# An antibody Fv at a helix and loop of a Rhodococcus DRTGG protein

A proline stood at the centre of the binding site on the target, a DRTGG domain-containing protein from Rhodococcus. Before it came two aspartates and a short loop, and beyond it ran a helical face of alanine, methionine, glutamine and arginine.

Target sequence: MTISAEVNCVETASRTRRVLFVGRPGAGTELTRWVALRQWASDRGIESITECEGDVVCAIATEDVLDGLCSPSDAMAMQLARARGVPCVGVRDAHVLQDAI

Starting antibody Fv: VH: DVQLQESGPSLVKPSQTLSLTCSVTGDFAQYLAVSWIRKFPGNRLEYMGYVRLSGKTGYNPSLKSRISITRDTSKNQYYLDLNSVTTEDTATYYCANAMLDYWGQGTLVTVSA VL: DIVLTQSPATLSVTPGNSVSLSCRASQSVGNKLHWYQQKSHESPRLLIKAASTRISGIPSRFSGSGSGTDFTLSINSVETEDFGMYFCQQDYTENPTFGGGTKLEIK

Folding the sequences together gives this model.
């Protein structure tokens, strides 16, 4: 059986969704939102990860990462997320993905 | 891994514009912003400036009137232009990622009449 | 600009002995002070970030300490491959600056 361009997944209850967090938040509002996002994920059984592995449903990056002021490991995480088609937003815009997940 | 490599002329005459290119290669090169740094004879290092992925720049105030750093996203190339050079601009020029942990090999530029 | 003053300018050491290199900032930079090594004909290599965090792959004989204005890079039991220039660098402000360097040479 071939799973072609169709997205006809057999969903299992055991599949843990993951959110990738990339970068180090700045002080103030970004840090506050970052912490709240991690708590939001935890409250819903969504695993917060730093390496793009497993069932990653979105990536949340700091403004510095989005603008290239980041470590090579952060850049690698962004590349891998892009290669896997994982949507990525900044910390301040993460509410858009929260509504879709 | 990421590799950075500087290229451009090794000799520039006074009053001309020094123009260098940094080529960034590697699997995640498109996600790294770039800075330029130079090393004068006598081992003094000077941060020159950066350009971020958005095109936002920041320049060393001592160079601000004559420096321009730009980016070509389609080629992963970064450009340094330094106008109105003098012999005091003779240095080895490096590009590096914005966090300054990956550096190119450097290129010596001599400013001489 | 924040001036970083490194001392001594030259440090002669017999391999196996330990050394400390000083970097003093003209104003507080918090922990935004980083250490680089540059050997002849090579590019700078980041050793220590944020005053004390050793970069992956850097030997454990290198360590950094200090905060604010006074910082130290320590090398326990210097090895022959350690000789070269050492620079401190701050990025507390939008205009990063480097120290004048310390040359570590064989005694």

All structures and outcomes described here were computed predictions, and none was checked by experiment. Binder residues are marked HC (heavy chain) or LC (light chain), unmarked residues belong to the target, and numbering runs sequentially along each chain rather than by an antibody scheme.

In the starting model, CDR-H1 lay along the helix from Pro72 to Arg82, CDR-H2 met Asp64 and Asp67, and CDR-H3 covered Leu69, Cys70 and Pro72. Each variant was built from the current lead and compared with it.

## The Ala75 contact and CDR-L3

HC L32D put an aspartate in place of a CDR-H1 leucine that rested against Ala75. The variant ranked far worse than the starting design. It could not be placed reliably on the target, perhaps because a carboxylate beside an alanine methyl group would lose water without gaining a polar partner.

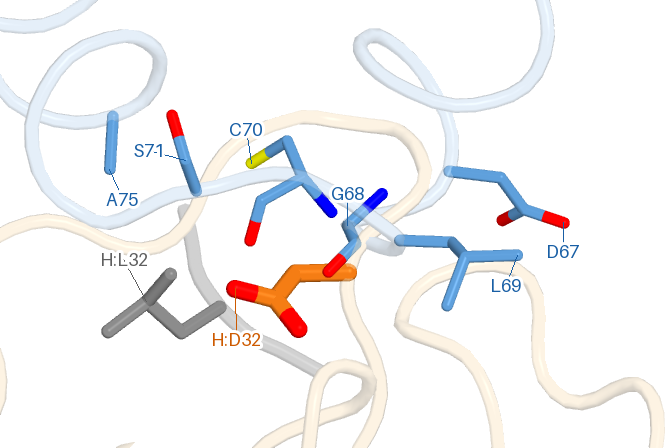
HC L32D is overlaid on the earlier pose near Gly68 and Ala75, with the old side chain gray, the new one orange and target residues blue. Throughout, dashed lines are the polar contacts of just the one model drawn; only those that persist from model to model count as bonds in the text.

LC N95P changed a CDR-L3 asparagine that had no lasting contact with the target. Predicted binding was stronger, and this variant became the current lead. The proline made no stable contact either, so the interface did not explain the gain, although its ring may have stiffened the loop.

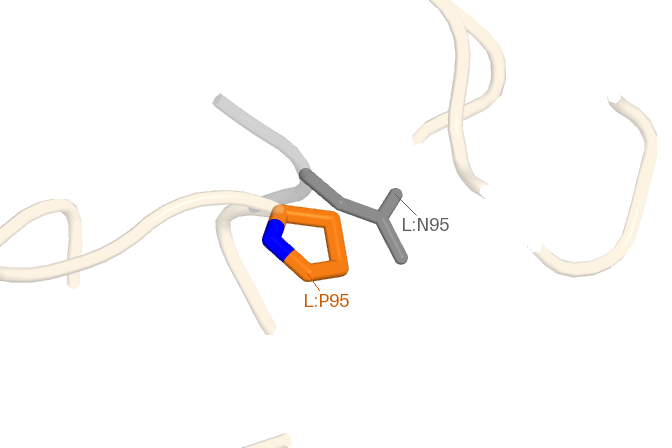
LC N95P is shown with no target residue near enough to draw.

HC L32N exchanged the leucine on Ala75 for a neutral amide. This mutation was expected to hurt greatly, and the model gave no dependable binding geometry. Since asparagine and aspartate fared alike, the loss of leucine's nonpolar shape seemed a likelier cause than charge alone.

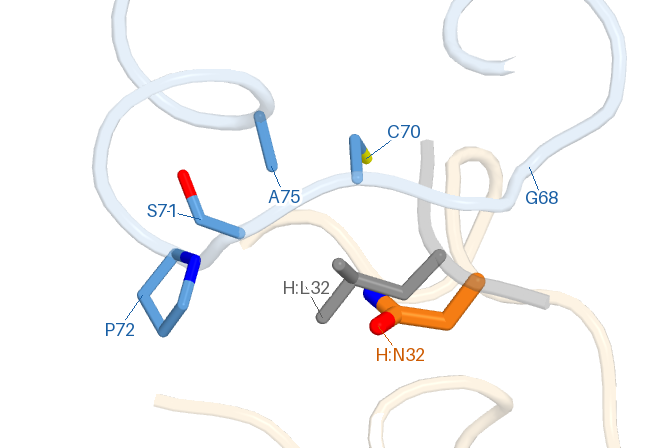
HC L32N appears with Gly68, Cys70, Ser71, Pro72 and Ala75.

## The helical face and the adjoining loop

HC D27T replaced a CDR-H1 aspartate that only grazed Gln79. The variant ranked worse. Threonine grazed the same residue, but HC Phe28 lost its contact with Gln79 and HC Tyr31 its packing against Arg82, suggesting that the aspartate helped position its neighbours.

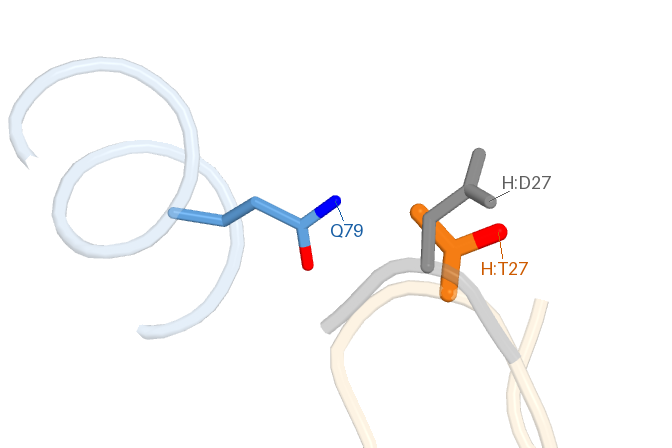
HC D27T is shown beside Gln79.

HC Y102H substituted histidine for a CDR-H3 tyrosine lying against Pro72. It was predicted to weaken binding. Histidine still met the proline, so no lost partner accounted for the result. Proline rings often stack well on electron-rich aromatic faces, and the smaller imidazole may have offered a poorer surface.

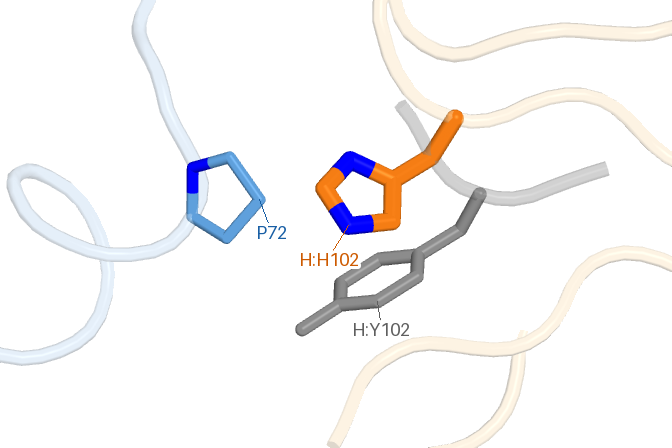
HC Y102H is shown next to Pro72.

One variant combined HC Y31F, L32I, L53D and Y102L. HC Tyr31 had spanned Ala75, Met78, Gln79 and Arg82, while HC Leu32 met Ala75 and HC Tyr102 met Pro72. HC Leu53 had lain against Asp67 and Gly68, hydrogen bonding to Asp67 through its backbone. Predicted binding was far weaker, and no trustworthy arrangement of the complex emerged. A new carboxylate near Asp67 may have been repelled, but no single mutation could be blamed.

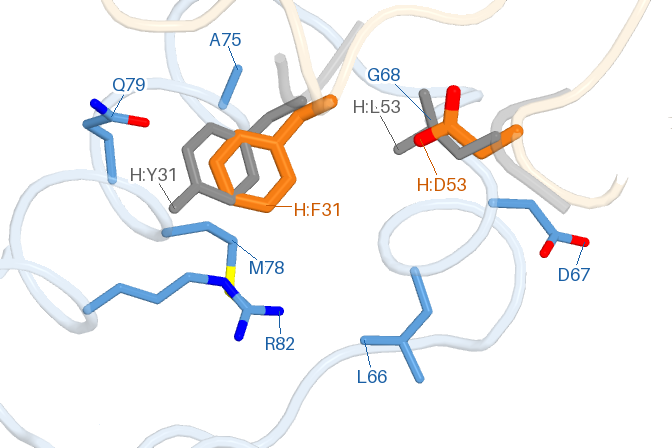
HC Y31F and L53D appear with target residues including Asp67, Gly68, Met78 and Arg82.

Another joined HC F28A, A33E, M99N and D101P. HC Phe28 had covered Pro72, Ala75, Met76 and Gln79, and HC Ala33 had shared a backbone hydrogen bond with Gly68. In CDR-H3, HC Met99 had touched Leu69 and Cys70, and HC Asp101 had touched Pro72. This variant was expected to be a much weaker binder, and its placement was uncertain. Lost nonpolar surface, crowding near Gly68 and a constrained CDR-H3 backbone were all plausible causes that could not be separated.

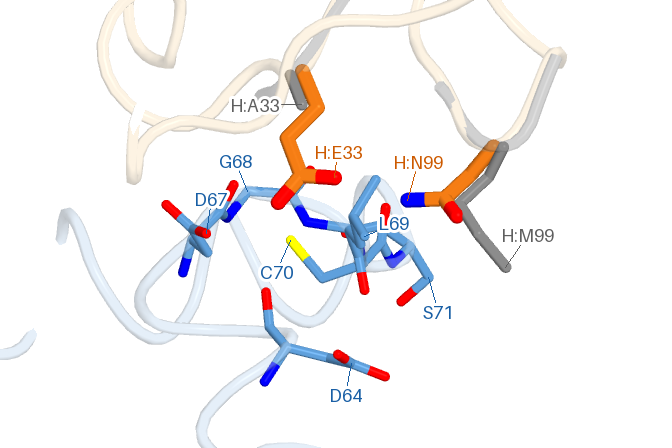
HC M99N and A33E are overlaid on the earlier pose near Gly68, Leu69 and Cys70.

HC Y31D changed only the tyrosine that stretched across Ala75, Met78, Gln79 and Arg82. It ranked far worse, leaving the LC N95P variant as the current lead. The model found no convincing binding mode. Although aspartate could in principle attract Arg82, it was probably too short and polar to replace a ring covering two helical turns.

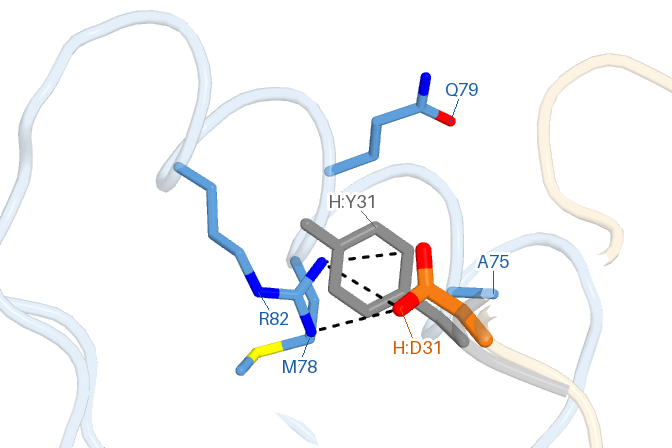
HC Y31D is shown with Ala75, Met78, Gln79 and Arg82.

HC F28I put a branched aliphatic side chain where phenylalanine had touched Pro72, Ala75, Met76 and Gln79. The mutation was predicted to strengthen binding and joined LC N95P in the current lead. Isoleucine kept the nonpolar partners and gave up Gln79. The patch apparently did not need an aromatic ring, and a more compact hydrophobic group may have fitted it more easily.

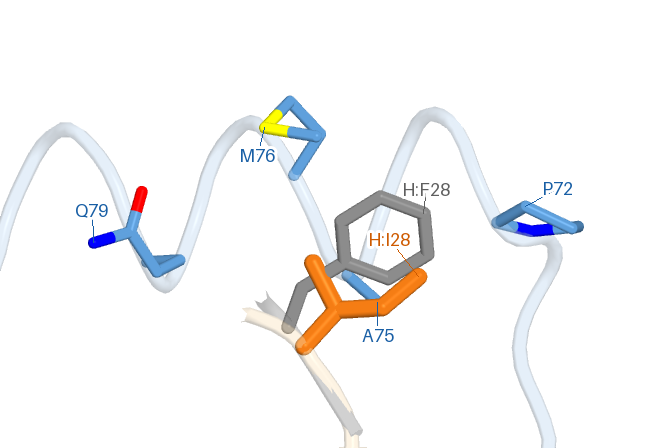
HC F28I is shown with Pro72, Ala75, Met76 and Gln79.

## The charged ends of the site and the proline between them

HC L32E, S54V, K56S and N97R were introduced together. HC Leu32 had rested on Ala75, and HC Ser54 had hydrogen bonded to Asp67 through both backbone and side chain. HC Lys56 had only brushed Asp67, as HC Asn97 had Cys70 and Pro72. The combination was expected to hurt severely, and its contacts could not be assigned with confidence. The result fitted the earlier polar replacements of HC Leu32, though removing the serine hydroxyl, or either of the other mutations, could also have contributed.

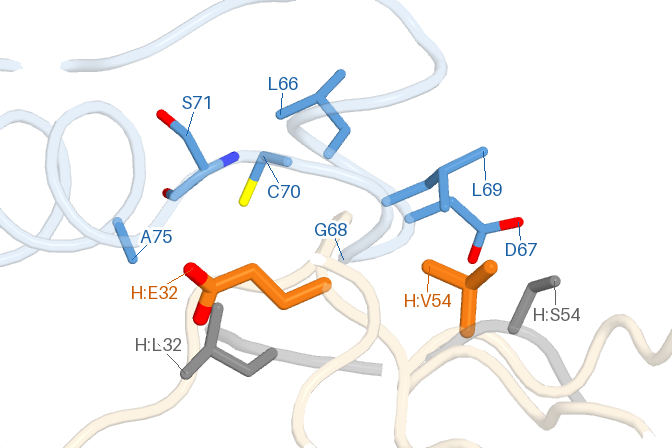
HC L32E and S54V are overlaid on the earlier pose near Asp67, Gly68 and Ala75.

The next variant combined HC Q30E and G58Y with LC E94L and P96V. HC Gln30, hydrogen bonded to Gln79 at the start, by now only skimmed Arg82, and the other three residues had no persistent target contact. The variant ranked better, and all four mutations passed into the current lead. HC Glu30 formed a salt bridge with Arg82, while the other new side chains still had no steady partner on the target. The ion pair was a tempting explanation, but its contribution was not isolated.

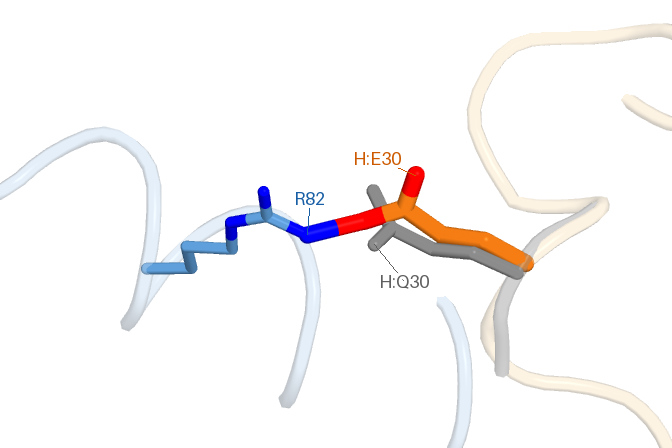
HC Q30E is shown beside Arg82.

HC D101T replaced the CDR-H3 aspartate that sat against Pro72. Predicted binding became weaker. Threonine still touched the proline, so the contacts gave no clear reason.

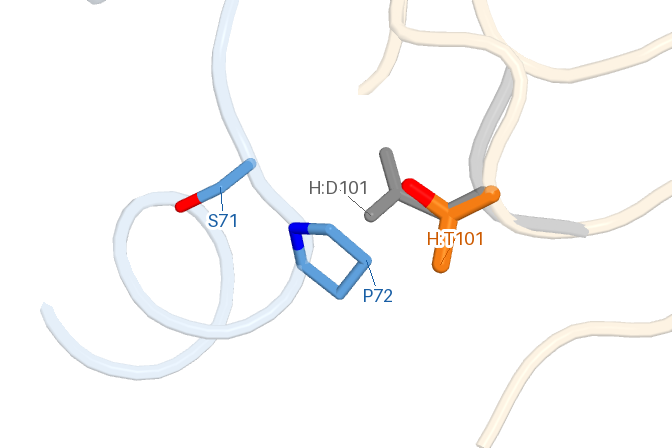
HC D101T appears with Ser71 and Pro72.

HC D101N turned the same aspartate beside Pro72 into an amide of nearly identical shape. It also ranked worse, again with the proline contact intact. Both replacements removed a negative charge, suggesting that the carboxylate mattered, perhaps by supporting the conformation of CDR-H3.

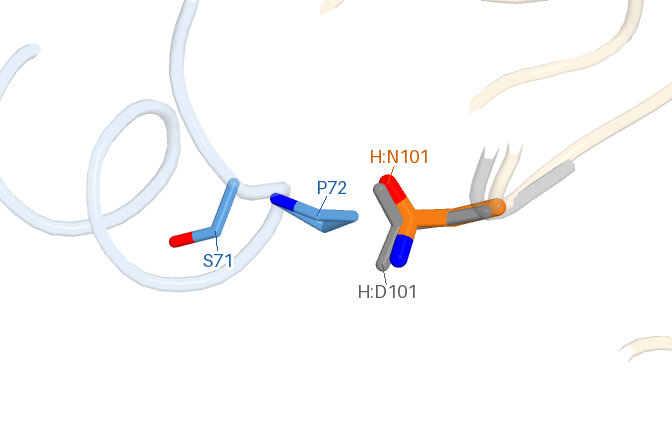
HC D101N is shown near Ser71 and Pro72.

HC E30R reversed the charge of the glutamate paired with Arg82. The variant ranked about the same, and the current lead kept its glutamate. The new arginine lay against Arg82 despite their like charges. This packing may have offset the lost salt bridge, or water may have screened the charges. Either way, the result cast doubt on the ion pair as the source of the earlier gain.

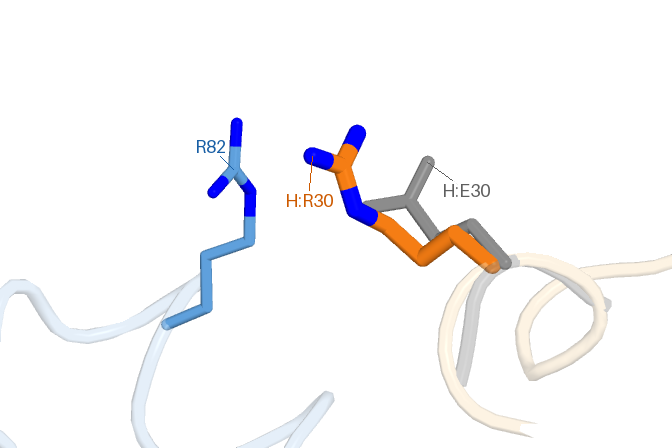
HC E30R is shown next to Arg82.

HC R52N shortened and neutralised a CDR-H2 arginine that, in the current lead, formed salt bridges with Asp64 and Asp67 and lay against Asp67 and Leu69. It was predicted to weaken binding sharply. Asparagine still touched Asp67 and Leu69, but the salt bridges vanished, the binder shifted, and HC Leu53 and HC Ser54 lost hydrogen bonds to Asp67. The arginine probably both balanced the acidic pair and held its own loop in register.

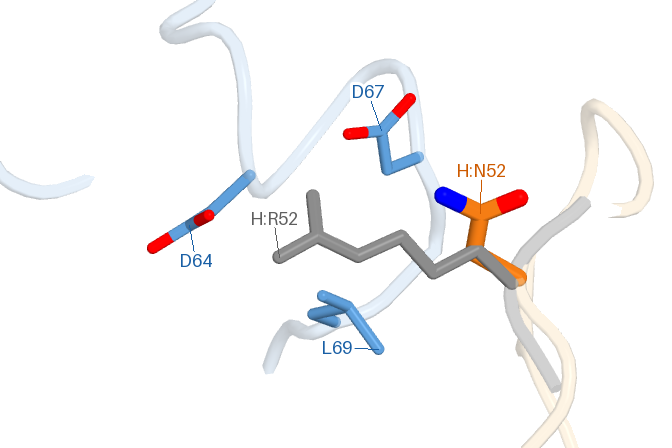
HC R52N is shown with Asp64, Asp67 and Leu69.

## The interface as a whole

The best design carried HC F28I, Q30E and G58Y with LC E94L, N95P and P96V. It ranked far better than the start, and its interface was modelled with confidence.

Final sequence: VH: DVQLQESGPSLVKPSQTLSLTCSVTGDIAEYLAVSWIRKFPGNRLEYMGYVRLSGKTYYNPSLKSRISITRDTSKNQYYLDLNSVTTEDTATYYCANAMLDYWGQGTLVTVSA VL: DIVLTQSPATLSVTPGNSVSLSCRASQSVGNKLHWYQQKSHESPRLLIKAASTRISGIPSRFSGSGSGTDFTLSINSVETEDFGMYFCQQDYTLPVTFGGGTKLEIK

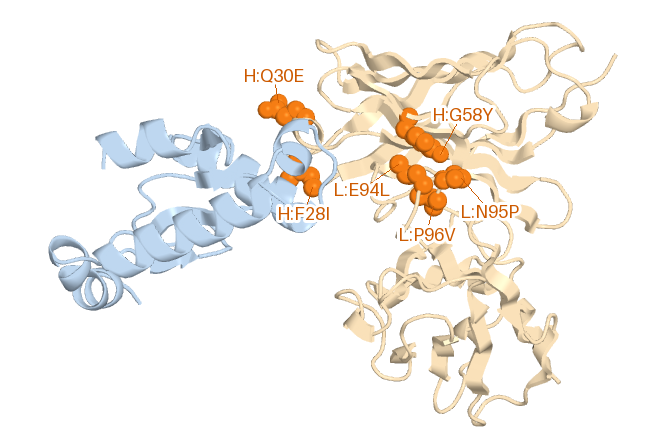
The final complex is shown with the target pale blue, the binder pale orange and side chains that differ from the start as orange spheres.

At the acidic end of the site, the predictions favored a long, positive side chain, HC Arg52, reaching both Asp64 and Asp67. Around it, the best design retained hydrogen bonds from HC Leu53 and HC Ser54 to Asp67 and from HC Ala33 to Gly68, with HC Tyr50 and HC Met99 against Leu69.

Along the helix, they favored nonpolar coverage: compact HC Ile28 on Pro72, Ala75 and Met76, the broad ring of HC Tyr31 across Ala75 to Arg82, and HC Leu32 on Ala75. Beside Pro72, tyrosine was preferred to histidine at HC 102, and aspartate to threonine or asparagine at HC 101. HC 30 accepted either charge, and LC Pro95 was expected to help without a steady target contact. The changes to avoid were polar residues at HC 32, a short acid at HC 31, loss of the arginine at HC 52, and removal of the aspartates at HC 27 and HC 101, modest though their contacts appeared.